# Minibinder design against complement factor H-related protein 1-like

The target was complement factor H-related protein 1-like, from Neognathae.

Target sequence: MDTNNIELKGSRETKLYVSSGDYIEFRCKAGYVKEQEPSHFRVQCVEGVLDYPRCRLGRNCTVSTNHMESNNIQLQSPQSRTSTYHSGDFIFLECKSGYRQVSRAEKFRAQCLDGVITYPTCRKSWFG

Starting binder sequence: MRVRLGPDFVVEVPEPEDRTPPFVAVRFKGPRRTRVFVVALEDFPKYLPEIFRLYRKFRRAEQ

Computed backbone of the complex, before any changes:
Amino acid sequence: MDTNNIELKGSRETKLYVSSGDYIEFRCKAGYVKEQEPSHFRVQCVEGVLDYPRCRLGRNCTVSTNHMESNNIQLQSPQSRTSTYHSGDFIFLECKSGYRQVSRAEKFRAQCLDGVITYPTCRKSWFG
Amino acid sequence: MRVRLGPDFVVEVPEPEDRTPPFVAVRFKGPRRTRVFVVALEDFPKYLPEIFRLYRKFRRAEQ
Repeated sequence: MDTNNIELKGSRETKLYVSSGDYIEFRCKAGYVKEQEPSHFRVQCVEGVLDYPRCRLGRNCTVSTNHMESNNIQLQSPQSRTSTYHSGDFIFLECKSGYRQVSRAEKFRAQCLDGVITYPTCRKSWFG
Repeated sequence: MRVRLGPDFVVEVPEPEDRTPPFVAVRFKGPRRTRVFVVALEDFPKYLPEIFRLYRKFRRAEQ
């Protein structure tokens, strides 16, 4: 069982061949968050030994009605039936009818990260 | 658990009951240098042929 919840950074491969003294970079698995400072994820191989970093499962997110209303956004169908998301899950958002995008398009594909969702913004569409 | 596969070829495999590192570290130790093959535990068997090939190459370079 993997208790550190990490993977090799920057590679789809699950292996690496290095010399003693080299650095190995790790990242958390999807949905997990670091338990240590980012510098701990660049690990020096010392005499063939690695001090592996640790990640924990991120907290679930609940979609906030207040943030949706204040930002003039709504969930895209079919996600409109789901109010709770696992850490790492994507939440697809759109402007309510009569509103236009203020945030960049990529922000409308939000992600649950350790209990937090960063909501995009739309504003009233005005004539002129 | 340490398993010696040759004079300079030691594999450290995590014990199931303890804090299990997510990787297997295969150490090739020679008189001039040490090389380490790090692989995700779940993929270790699939890389065994490459590990042995790299070991033989390492032995030749260290002679």

Every binding outcome here is a prediction drawn from a computed structure of the interface; nothing was measured.

## 1. A25R+K29Y

A25R+K29Y left predicted affinity about level with the start. Both swaps lay in binder strand 3, but neither sequence could be placed reliably on the target, leaving no contacts to compare. The starting design remained the parent sequence.

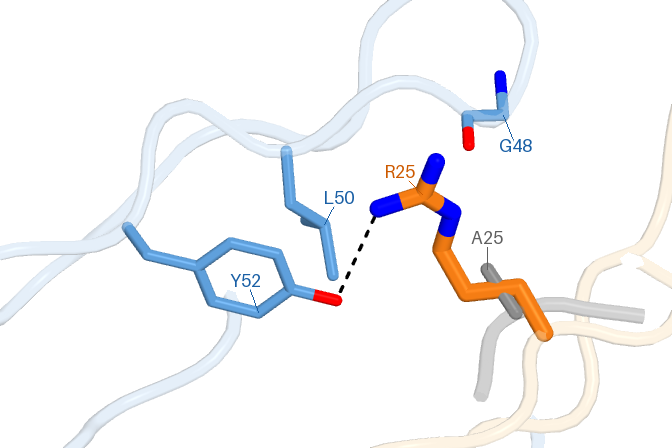
A25R near target G48, L50 and Y52, with the old side chain gray, the new one orange and target residues blue. Here and below, any dashes link polar atoms that lie close in one sampled model; only those that persist from model to model count as bonds in the text.

## 2. V36L+A40P

With V36L+A40P, both in strand 4, computed binding hardly moved. The binder still had no dependable position on the target, and neither swap was kept.

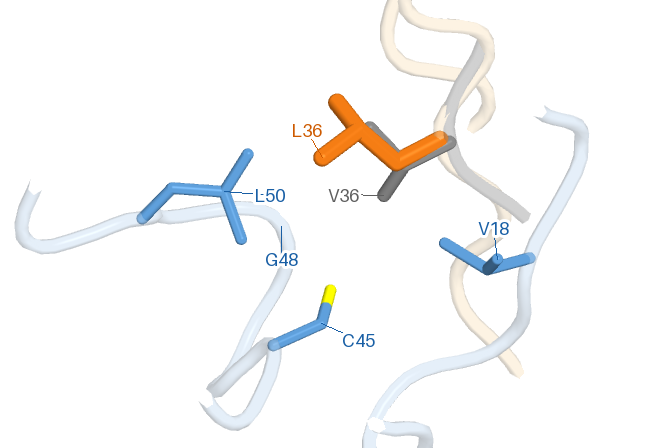
V36L with target V18, C45, G48 and L50.

## 3. D8G+F23L

D8G+F23L roughly tied with the parent sequence in the prediction. Removing a loop charge and a strand 3 aromatic ring left the binder's placement unresolved, so the parent sequence stood.

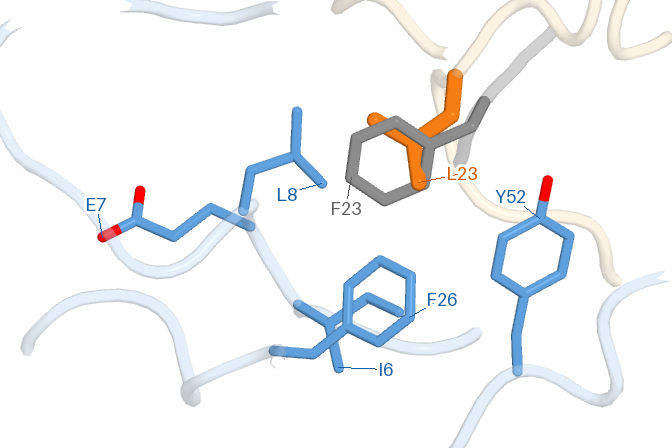
F23L with target I6, E7, L8, F26 and Y52.

## 4. V38Q

V38Q came out behind in the prediction and was dropped. It replaced a hydrophobic side chain in strand 4 with a polar amide, but with both complexes uncertain, no contact could explain the decline.

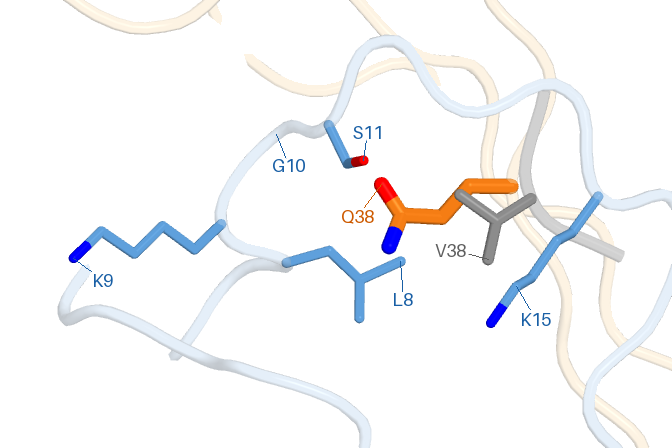
V38Q near target L8, S11 and K15, with the old binder laid onto the new pose.

## 5. V39A

For V39A, predicted affinity was far higher. The binder now took a defined position, with A39 in strand 4 resting against target K15. The smaller side chain may have let the strand approach more closely, though there was no reliable earlier complex to confirm this. The mutant became the parent sequence.

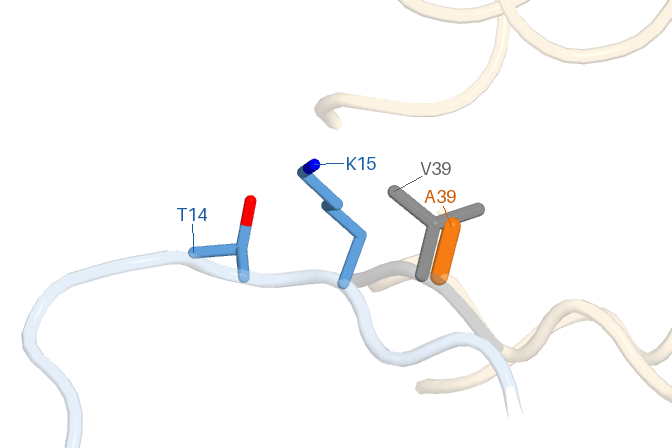
V39A with target T14 and K15.

## 6. P22N+V36L

Computed binding went up with P22N+V36L. Binder loop residue P22 had lacked a steady partner, whereas N22 lay against target D2. Binder L36 kept valine's backbone hydrogen bond to target V18 and its packing against C45 and G48, and also reached target L50.

Elsewhere, binder P16 gained a backbone bond to target M1 and binder R19 met target T3, while binder R27 traded a bond to target E47 for contact with G48. Either the closer loop or the longer hydrophobic side chain could have helped. Both swaps were carried forward.

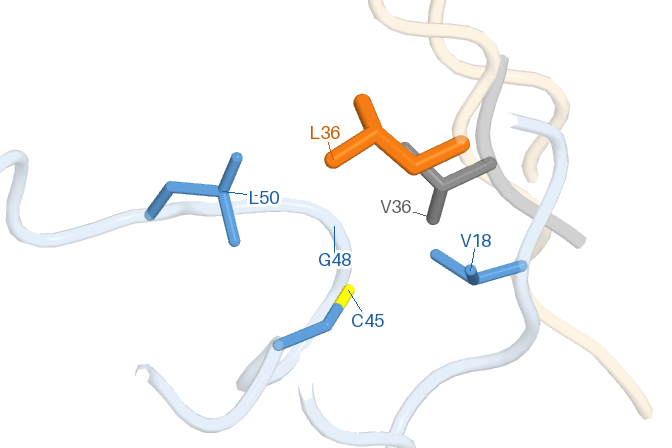
V36L among target V18, C45, G48 and L50.

## 7. F23K+Y47Q

F23K+Y47Q fell far behind in the prediction, and the binder lost its defined position. Binder F23 had nestled among target I6, E7, L8, F26 and Y52, a largely hydrophobic patch probably ill suited to lysine. Binder Y47, in helix 1, had hydrogen-bonded to target T14 and leaned on K15. Either loss could have been responsible, and both swaps were discarded.

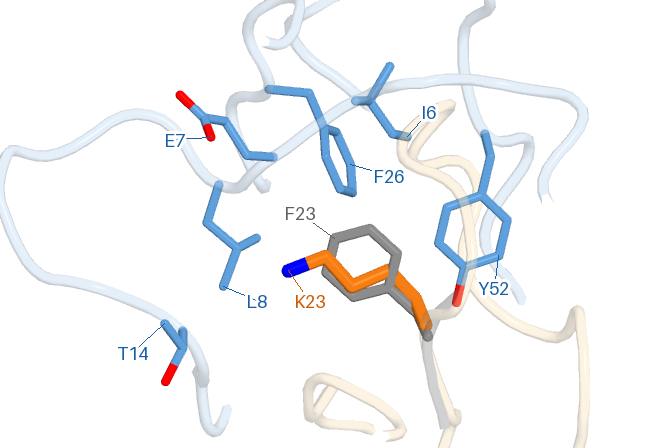
F23K laid onto the earlier pose, near target I6, L8, F26 and Y52.

## 8. R35K+L36V

Predicted affinity was about the same for R35K+L36V. Like arginine, binder K35 touched target Y17 and hydrogen-bonded to S19, and it also met V18. Binder V36 kept its backbone bond but no longer reached target L50. That contact may have been dispensable, or the swaps may have offset each other. The parent sequence was retained.

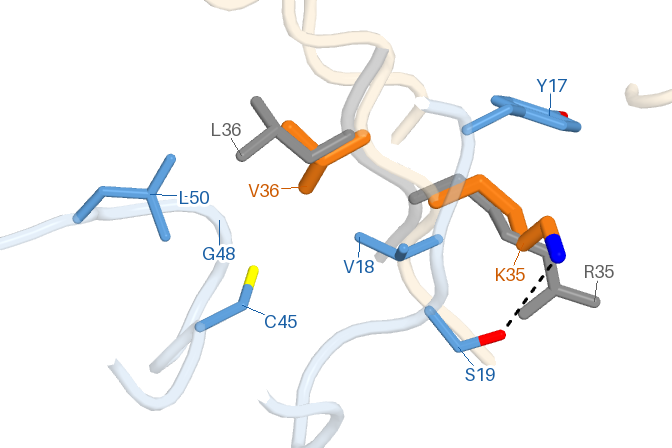
R35K+L36V with target Y17, V18, S19 and L50.

## 9. N22Q+F37Y

N22Q+F37Y sent computed binding down and was not kept. Binder Q22 exchanged contact with target D2 for a hydrogen bond to the target N5 backbone, while binder P16, R19 and P21 lost contacts with the target's N-terminus. In strand 4, binder Y37 still lay against target K15 and Y17. The disturbed loop was a plausible cause, though the added hydroxyl could also have mattered.

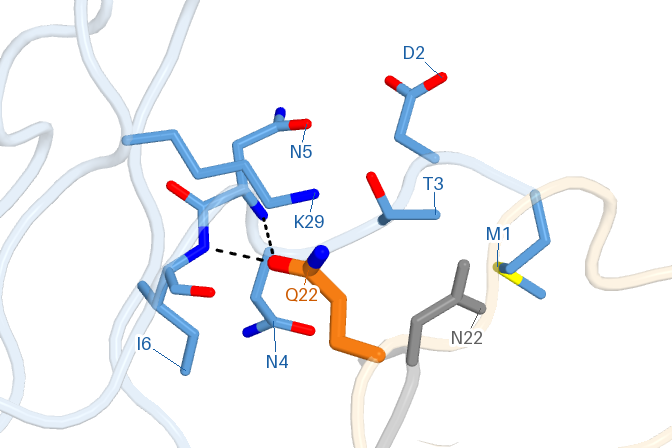
N22Q with target M1 through I6 and K29.

## 10. T34I

With T34I, predicted affinity was far lower, and the binder could no longer be placed with confidence. Binder T34, in strand 4, had formed a backbone hydrogen bond with target S20. Isoleucine has the same backbone, so that contact alone did not explain the result; extra bulk or the missing hydroxyl may have suited this polar spot poorly. Threonine stayed.

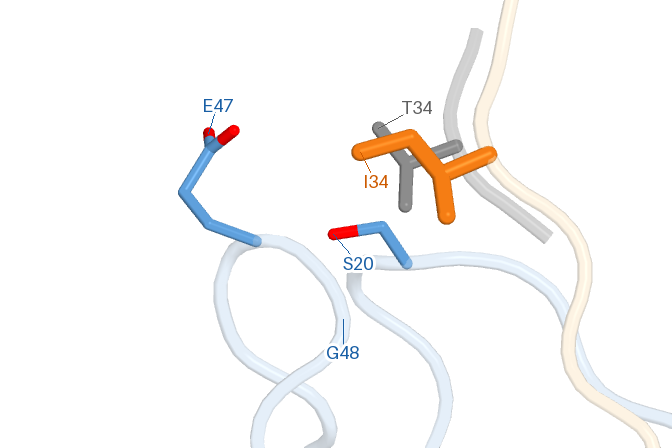
T34I with target S20, E47 and G48.

## 11. D18V+R35L

D18V+R35L came out behind the parent sequence in the prediction. Binder loop position 18 only grazed the target before and after. Binder L35 still touched target Y17 and S19 but could not supply arginine's hydrogen bond to S19. The loop also rearranged: binder P16, P21 and N22 lost contacts, while binder R19 gained a salt bridge to target E35 but approached the like-charged target R54. Neither swap could be singled out, and neither was kept.

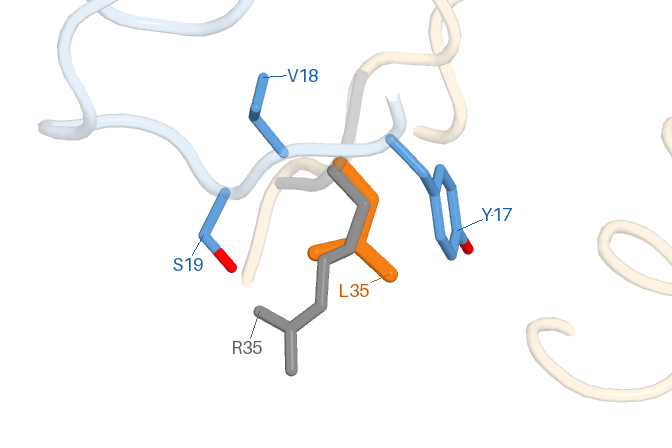
R35L with target Y17, V18 and S19.

## 12. R35K+V38L

R35K+V38L came out ahead in the prediction. Binder K35 preserved arginine's contacts. Binder L38 kept the backbone bond to target L16 and, where valine had packed only against target L50, also reached L16, F26 and Y52. Fuller occupation of this hydrophobic pocket was the likelier explanation, although V38L was not tested alone. The pair entered the parent sequence.

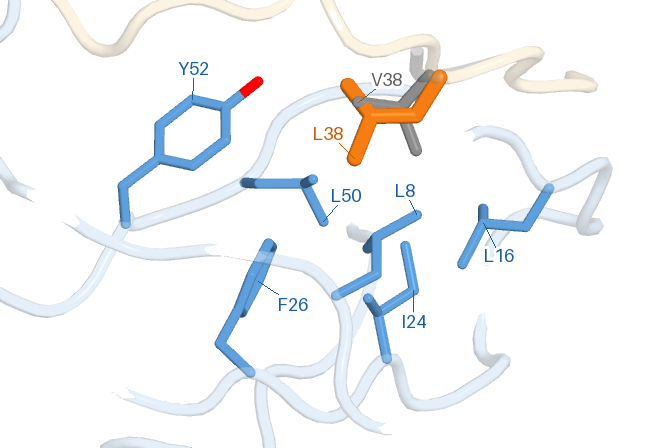
V38L with target L16, F26, L50 and Y52.

## 13. T20N+D43N

Predicted affinity was lower for T20N+D43N. Binder loop residue T20 had hydrogen-bonded to target T3 through its backbone, whereas N20 merely brushed that segment, and neighboring loop contacts disappeared. In helix 1, binder N43 still touched target T14 but lost aspartate's hydrogen bond. Both losses may have contributed, and the mutant was set aside.

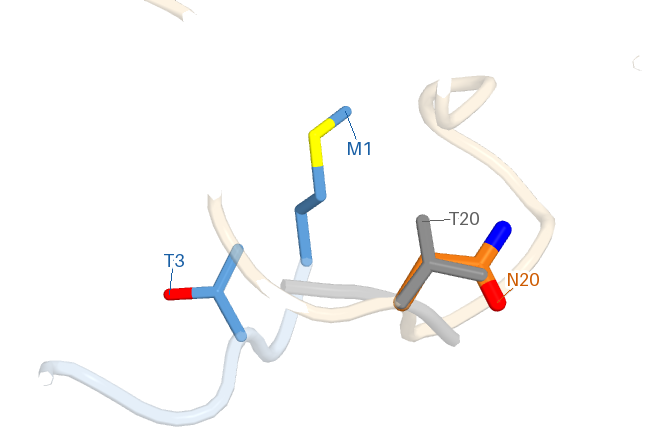
T20N with target M1 and T3.

## 14. T20L+L54F

Computed binding went down sharply with T20L+L54F. Binder L20 lost the bonds to target T3 and only skimmed N4. In helix 1, binder F54 touched target Y17 as leucine had, but binder F28 and K35 lost contact with that ring. A loosened loop, crowding by phenylalanine or both might have been at fault. Neither swap was retained.

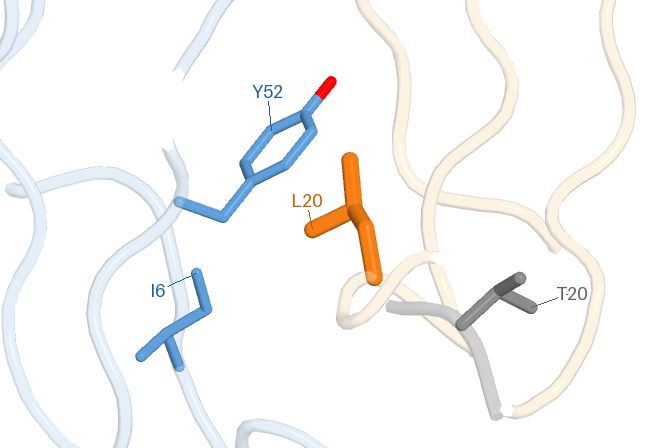
T20L near target I6 and Y52, with the old binder laid onto the new pose.

## 15. F37M

F37M finished far behind in the prediction and was discarded. Binder M37 still touched target K15 and Y17, yet binder P16, R19 and T20 lost contacts with the target's N-terminus. A rigid, flat ring may have seated the binder better than flexible methionine, although the local contacts did not explain so large a drop.

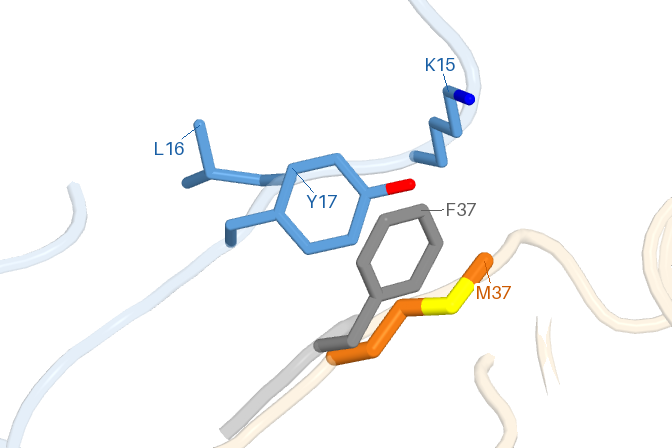
F37M with target K15, L16 and Y17.

## 16. L38A

L38A lowered predicted affinity. Alanine kept the backbone bond and packing with target L16 but fell short of target F26, L50 and Y52. Binder P16 and T20 also lost their backbone bonds to the target. This supported the idea that the pocket needed a larger hydrophobic side chain, and leucine stayed.

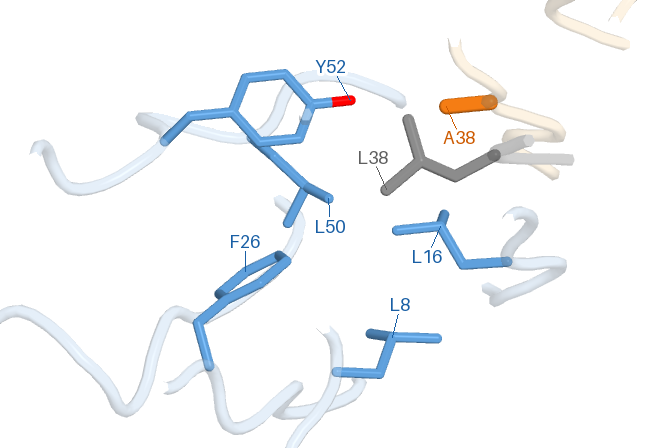
L38A with target L8, L16, F26, L50 and Y52.

## 17. T34V+Y47E

For T34V+Y47E, computed binding went down steeply, leaving no trustworthy complex. In the parent sequence, binder T34 hydrogen-bonded to target E47 as well as the S20 backbone. Valine is similar in size but lacks the hydroxyl. Glutamate at binder position 47 removed the tyrosine that had engaged target T14 and K15. The result echoed mutants 7 and 10 without separating the swaps, and both were dropped.

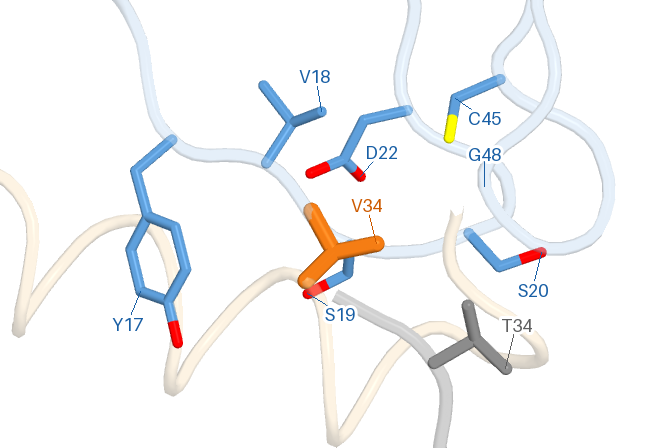
T34V laid onto the earlier pose, near target S19, S20, D22 and G48.

## The resulting design and the target's preferences

The best design was mutant 12, carrying P22N+R35K+V36L+V38L+V39A. Its predicted affinity was far higher than that of the start, and its interface was modeled with moderate confidence.

Final binder sequence: MRVRLGPDFVVEVPEPEDRTPNFVAVRFKGPRRTKLFLAALEDFPKYLPEIFRLYRKFRRAEQ

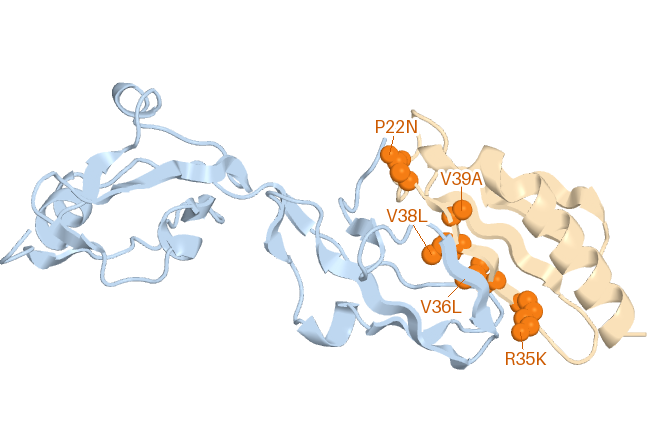
The final complex, with the target pale blue, the binder pale orange and side chains that differ from the start as orange spheres.

The predictions favored a binder strand paired along the target, with backbone bonds from binder positions 34, 36, 38 and 40 to target S20, V18, L16 and T14, respectively. On that binder strand, they favored threonine at 34, a long hydrogen-bond donor such as lysine or arginine at 35, and leucine or valine at 36. They also favored phenylalanine at 37 against target K15 and Y17, pocket-filling leucine at 38, and a small alanine at 39, the clearest single gain.

Around the strand, the favored design kept binder F23 on the hydrophobic patch, binder T20 and N22 beside the target's N-terminus, and binder D43 and Y47 hydrogen-bonded to target T14. Evidence for these came only from paired swaps.

The predictions argued most directly against isoleucine at binder position 34, methionine at 37, alanine or glutamine at 38, and valine at 39. Mutants that loosened the binder loop from the target's N-terminus also repeatedly came out behind in the prediction.